Client: My target is a DUF6591 domain-containing protein from Paratractidigestivibacter sp., possibly just one domain of it: MWESDSLFKVSIESPRELTELTWPTVGPASVVPAPESTMGKTDVNTSDRYCVWIGNTPIKSYSAYVDKLMSAGFNVDYSRSEKWFKAKNAEGYDILAEYLGYDTMYIWVDVPEE

My starting binder is a nanobody: QVQLQESGGGLVQAGGSLRVSCAASGRPGIIFRAAWFRQAPGKEREFLAAMTHIRTIYYGDSVRGRFTISRDYAKNSVDLQLDGLRPEDTAVYYCAASTELSDGVGPEDFEYWGQGTQVTVSS

Modelled complex:
Amino acid sequence: MWESDSLFKVSIESPRELTELTWPTVGPASVVPAPESTMGKTDVNTSDRYCVWIGNTPIKSYSAYVDKLMSAGFNVDYSRSEKWFKAKNAEGYDILAEYLGYDTMYIWVDVPEE
Amino acid sequence: QVQLQESGGGLVQAGGSLRVSCAASGRPGIIFRAAWFRQAPGKEREFLAAMTHIRTIYYGDSVRGRFTISRDYAKNSVDLQLDGLRPEDTAVYYCAASTELSDGVGPEDFEYWGQGTQVTVSS
Repeated sequence: MWESDSLFKVSIESPRELTELTWPTVGPASVVPAPESTMGKTDVNTSDRYCVWIGNTPIKSYSAYVDKLMSAGFNVDYSRSEKWFKAKNAEGYDILAEYLGYDTMYIWVDVPEE
Repeated sequence: QVQLQESGGGLVQAGGSLRVSCAASGRPGIIFRAAWFRQAPGKEREFLAAMTHIRTIYYGDSVRGRFTISRDYAKNSVDLQLDGLRPEDTAVYYCAASTELSDGVGPEDFEYWGQGTQVTVSS
């Protein structure tokens, strides 16, 4: 391989600092059950999209959260693996919940398309 | 459907810089990866850089230290800063995106493509 070439290897980029986070009561996040952990960092927060890292979430807690999402109606067109979950609810909200390792999950919520 | 649109290409002298941007219209679902490729005449499409939905970043071998991928959250675009440009960087630069969870960085691993933006570097 070229010695002058570098490949910035595949790694999960997490925020360097997670802090106390209040789950939003308005906007896209308001239709999603709050995770049990309150340690997080917001990535995106617009009228159409909420994305957040949530710490203090071992894989077992992540799995329980996915079960909570499904029970809350995020069970339309779903697909699920050990470490990620995608679904819609009846109103057409899109959700991704992804376990990243290091007791951290990522949640992405999009509002329905018009 | 979804369209990807590149912008920012142009003509620049060797040693110069350009910033190319990739914007999406429509809603293809959750985009897991956005990437930049380039293709010079007579060459195969070459991977340059990618960024995932959680900002994991990959760079190809040929662009070590010269190109920087970033995300503009206000515009919801993925940009590539091209620094230290050389005549051999002359190519059409393409934005690509995938809605599938995958680790591959070949052209076949991306479902959505822009039309490309020409970057020409004069000596």

What is the site like?

Consultant: The target's strands offer hydrophobic W84, L96, L100, Y106 and W108 among charged D43, R49, K86 and E98, with loops around F8 and E113. Numbering is sequential along each chain, not an antibody scheme. All structures and binding effects here are computed, not measured.

Client: The first mutant combines I54E and T56V in CDR2. Both original residues touch the target's I12, and I54 also meets L100 and Y106. Stronger binder, weaker binder, or no change?

Consultant: Weaker, by prediction, with no reliable pose. Burying a carboxylate among hydrophobic groups is probably costly, though T56V may contribute.

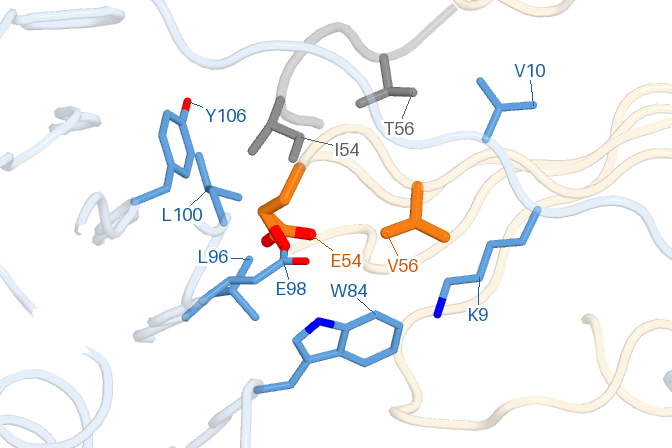
I54E and T56V near target L100 and Y106, with old side chains gray, new ones orange and target residues blue. Only one of the repeated predictions is pictured each time, with dashes for its possible hydrogen bonds; the text follows the consensus of the predictions, so the two can differ.

Client: T56 rests on target I12, while Y58 grazes F8. Does T56H with Y58M reduce affinity?

Consultant: Yes, predicted affinity falls. The placement is too uncertain to blame either change.

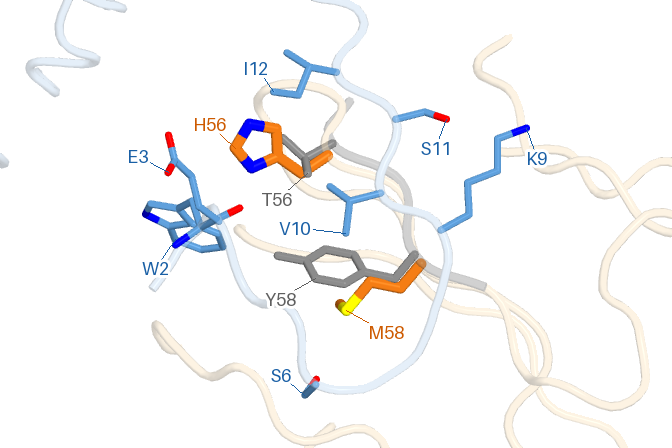
T56H and Y58M near target K9, V10 and I12.

Client: I54 covers target I12, L100 and Y106, and Y59 leans on F8. Does the I54P, Y59S mutant lose affinity?

Consultant: Yes, it is expected to, and no convincing complex emerges. Proline constrains the backbone and serine removes an aromatic surface, so either could unsettle CDR2.

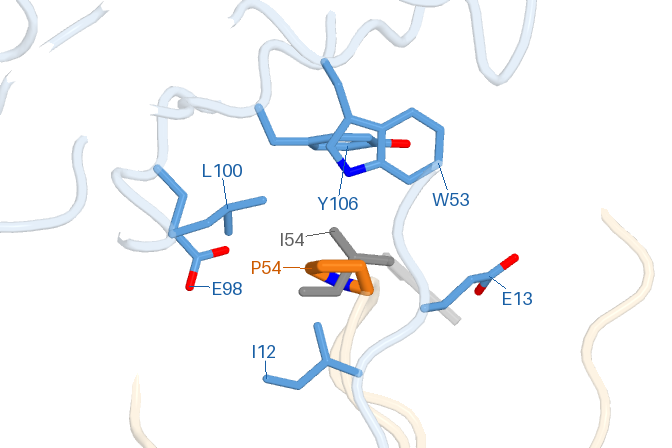
I54P near target I12, L100 and Y106.

Client: F32 in CDR1 contacts target K86 and L96. H53 hydrogen-bonds to target E98 and touches Y106 and W108. Does F32L with H53N help or hurt?

Consultant: It hurts in the model, leaving the pose unresolved. Losing two rings plausibly thins the packing against the strands.

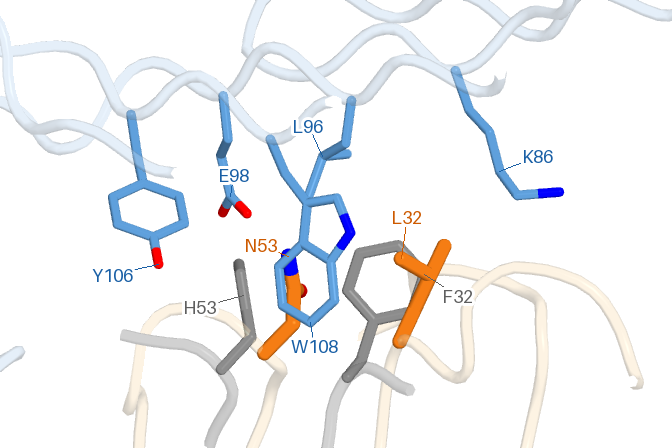
H53N and F32L near target K86, L96, E98 and W108.

Client: Does T56I with Y58M, at the contacts with target I12 and F8, disrupt association?

Consultant: Yes, disruption is predicted, without a dependable pose. Y58M has now featured in two losses, but never alone.

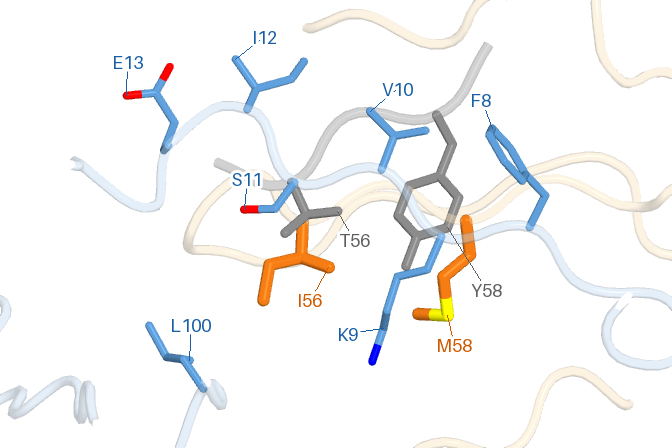
T56I and Y58M near target F8 and I12.

Client: F32W and T56L alter the contacts with target K86 and L96, and with I12. Stronger, weaker or unchanged?

Consultant: Computed to be weaker, with no settled position. Both side chains grow, so crowding is possible.

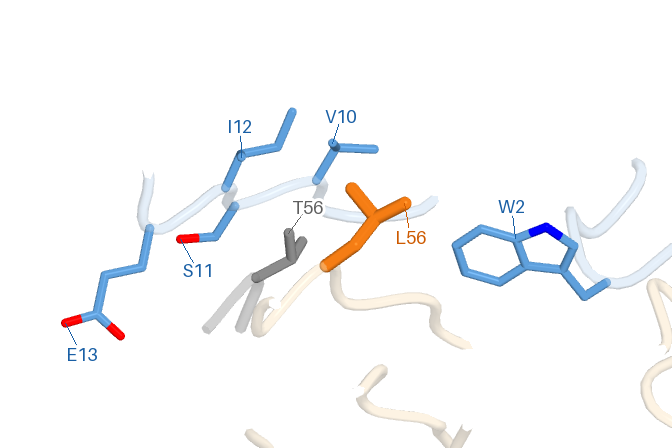
T56L near target V10, S11 and I12.

Client: Does F32D with T56R, at those same contacts, reduce affinity?

Consultant: Yes, modelled affinity drops and the docking is uncertain. Aspartate could in principle pair with target K86, but would cover L96 poorly.

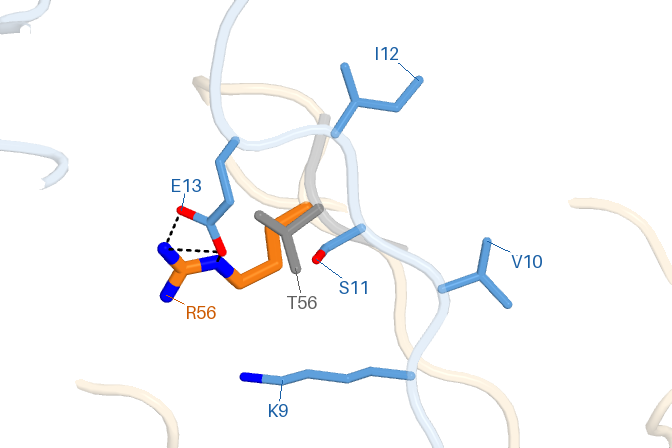
T56R near target S11, I12 and E13.

Client: I30 in CDR1 lies against target I95, L96 and W108, and L101 in CDR3 against W84. Does the I30N, L101A mutant lose affinity?

Consultant: Yes, a loss is predicted, with no trustworthy pose. Both changes remove hydrophobic surface, which is the likely cost.

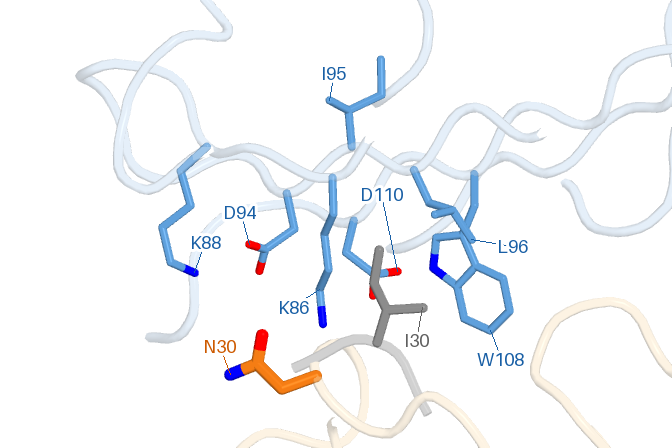
I30N near target I95, L96 and W108.

Client: Does F32W with T56S help or hurt? F32 meets target K86 and L96, and T56 meets I12.

Consultant: It is expected to hurt, again without a clear pose. F32W loses beside both a larger and a smaller residue 56, which casts suspicion on tryptophan, although every change at 56 has also accompanied a loss.

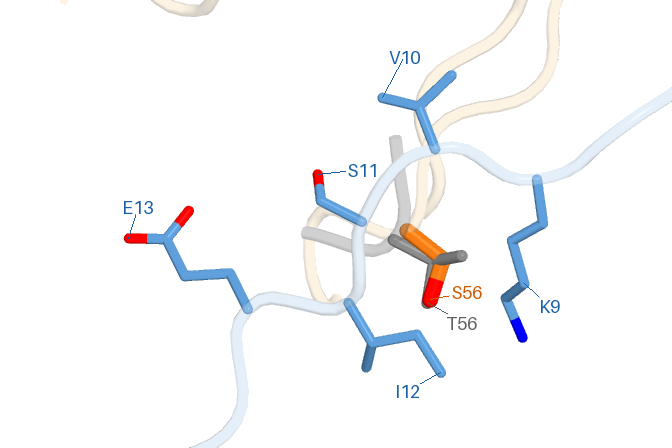
T56S near target V10, S11 and I12.

Client: I54 touches target I12, L100 and Y106, and L101 touches W84. Does I54V with L101R disrupt association?

Consultant: No, predicted association is about the same, so the start remains the working design. V54 keeps target L100 and Y106 but loses I12. R101 stays on W84 and forms a salt bridge with E98, while binder F32 moves from K86 and L96 to W84. Gains and losses may cancel.

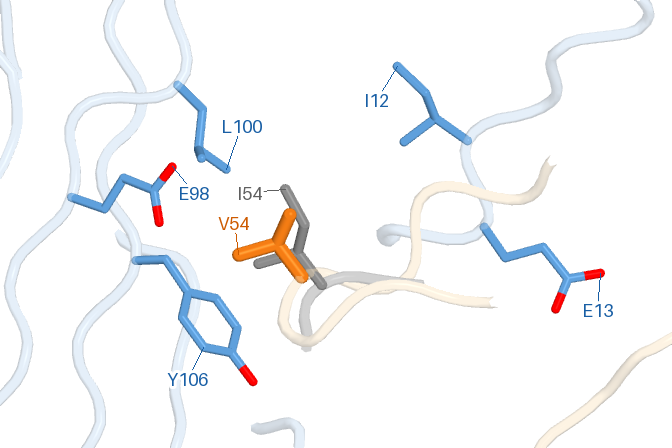
I54V near target I12, L100 and Y106.

Client: R27 in CDR1 touches target E113 but sits near the like-charged R49, and Y58 skims F8. How would you sort R27S with Y58E?

Consultant: As a predicted weaker binder, with no credible pose. Any relief from repulsion apparently fails to cover what the pair gives up.

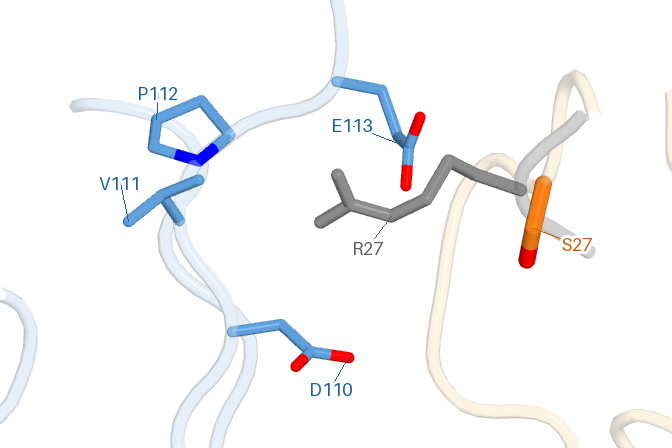
R27S near target V111, P112 and E113.

Client: Does R27A with Y59S reduce affinity? The old residues meet target E113 and F8, respectively.

Consultant: Yes, computed affinity decreases, and the placement is doubtful. Arginine's reach may matter, but Y59S has appeared in a loss before.

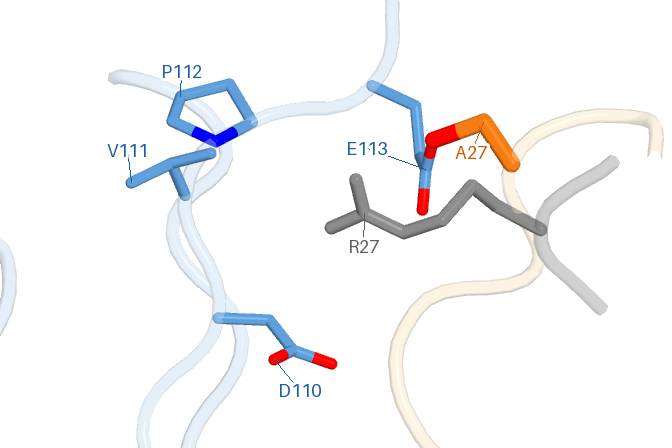
R27A near target V111, P112 and E113.

Client: Y59 sits on target F8, and G104 in CDR3 has no steady contact. Does the Y59E, G104K mutant lose affinity?

Consultant: No, it gains predicted affinity and becomes the working design. E59 makes a backbone-to-backbone hydrogen bond with target F8 and touches V10, while K104 finds no lasting partner. Binder H53 gains L96, framework Y73 engages R49 and W108, and binder R71 no longer crowds R49. The interface seems to settle differently, though neither change can take sole credit.

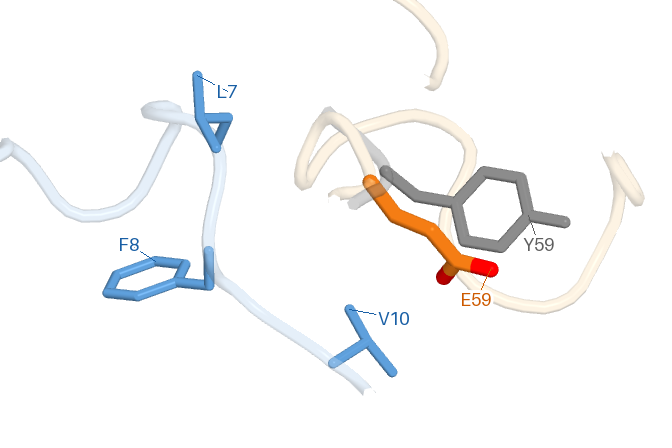
Y59E near target L7, F8 and V10.

Client: H53 now contacts target L96, W108 and E98, and L101 contacts W84. Does H53N with L101I help or hurt?

Consultant: It hurts, by prediction, so neither is kept. N53 still hydrogen-bonds to target E98 but trades L96 and W108 for W84. I101 touches S79 and W84, and binder I54 loses L100. That suggests the histidine ring supplies packing an amide cannot.

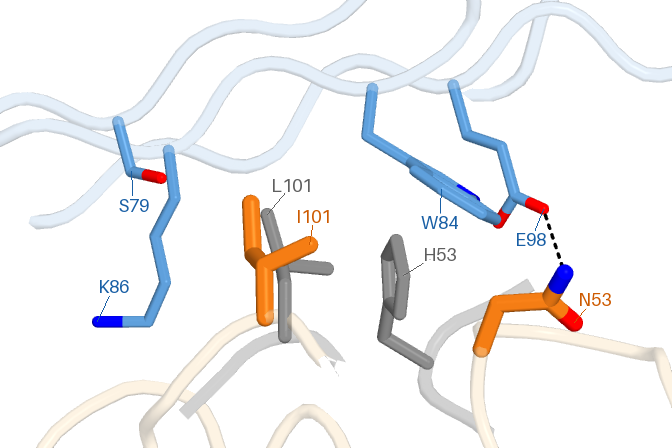
H53N and L101I near target S79, W84 and E98, with the old binder laid onto the new pose.

Client: L101 rests on target W84, and V105 on L7. Does L101I with V105L disrupt association?

Consultant: No, modelled association is promoted, and both enter the working design. I101 keeps target W84, while L105 touches M1 instead of L7. Those contacts hardly explain the gain, but isoleucine's tolerance here points to H53N in the previous loss.

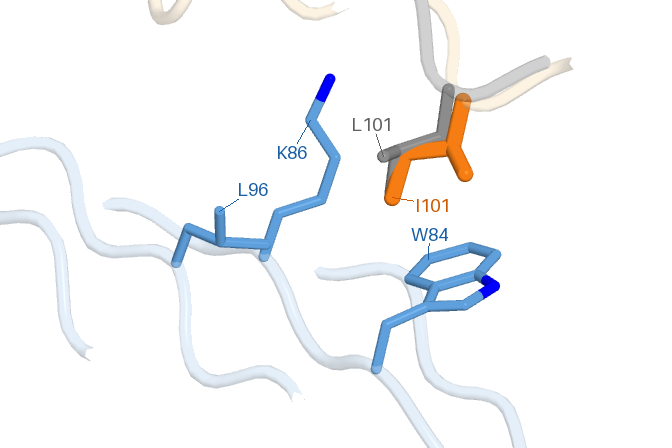
L101I near target W84, K86 and L96.

Client: Y58 now lies on target K9, and I101 on W84. Is Y58L with I101H stronger, weaker or unchanged?

Consultant: Stronger in the prediction, and both join the working design. L58 packs against target F8, while H101 keeps W84 and adds a hydrogen bond to E98. Histidine plausibly suits a spot between an aromatic ring and a carboxylate, though leucine may share the credit.

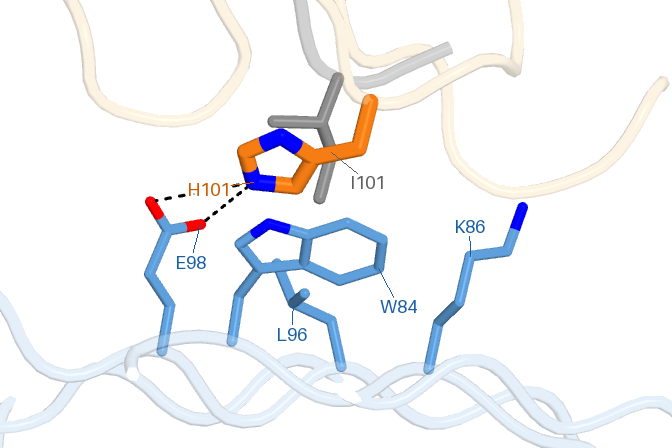
I101H near target W84 and E98.

Client: L58 contacts target F8, and E59 now only brushes S6 through K9. Does L58Y with E59Y reduce affinity?

Consultant: Yes, predicted affinity falls sharply, so the working design stands. Y58 returns to target K9. Y59 makes the F8 backbone bond and V10 contact once seen with glutamate, so those probably don't explain the earlier gain. Binder H53 loses L96, R55 loses W53, Y73 loses its bond to R49, and R71 approaches R49 again. Positions 58 and 59 together seem to influence how the whole nanobody sits.

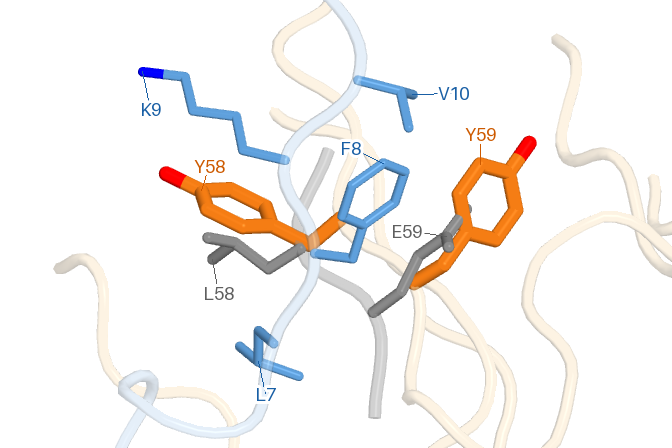
E59Y and L58Y near target F8, K9 and V10.

Client: Which design comes out best?

Consultant: The one carrying Y58L, Y59E, L101H, G104K and V105L. It is predicted to bind far better than the start, with a moderately confident interface: QVQLQESGGGLVQAGGSLRVSCAASGRPGIIFRAAWFRQAPGKEREFLAAMTHIRTILEGDSVRGRFTISRDYAKNSVDLQLDGLRPEDTAVYYCAASTEHSDKLGPEDFEYWGQGTQVTVSS

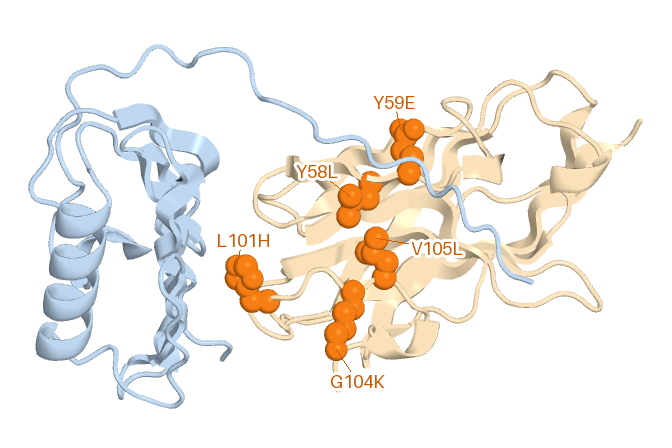
The final complex, with the target pale blue, the binder pale orange and changed side chains as orange spheres.

Client: So what does this target want?

Consultant: The predictions favor hydrophobic packing on its strands: binder I30 against L96 and W108, F32 against K86 and L96, and isoleucine or perhaps valine at 54 against L100. They favor histidines at 53 and 101, each combining ring packing with a hydrogen bond to target E98. Around these, binder R27 holds the target's tail, R55 pairs with D43, and Y73 and N76 bond to R49. Near target F8, L58 with E59 is preferred to two tyrosines.

They discourage shrinking R27, replacing F32, H53 or T56, putting asparagine at 30 or glutamate or proline at 54, and bringing binder R71 close to target R49. Every mutant pairs two changes, so each single-position preference remains an inference.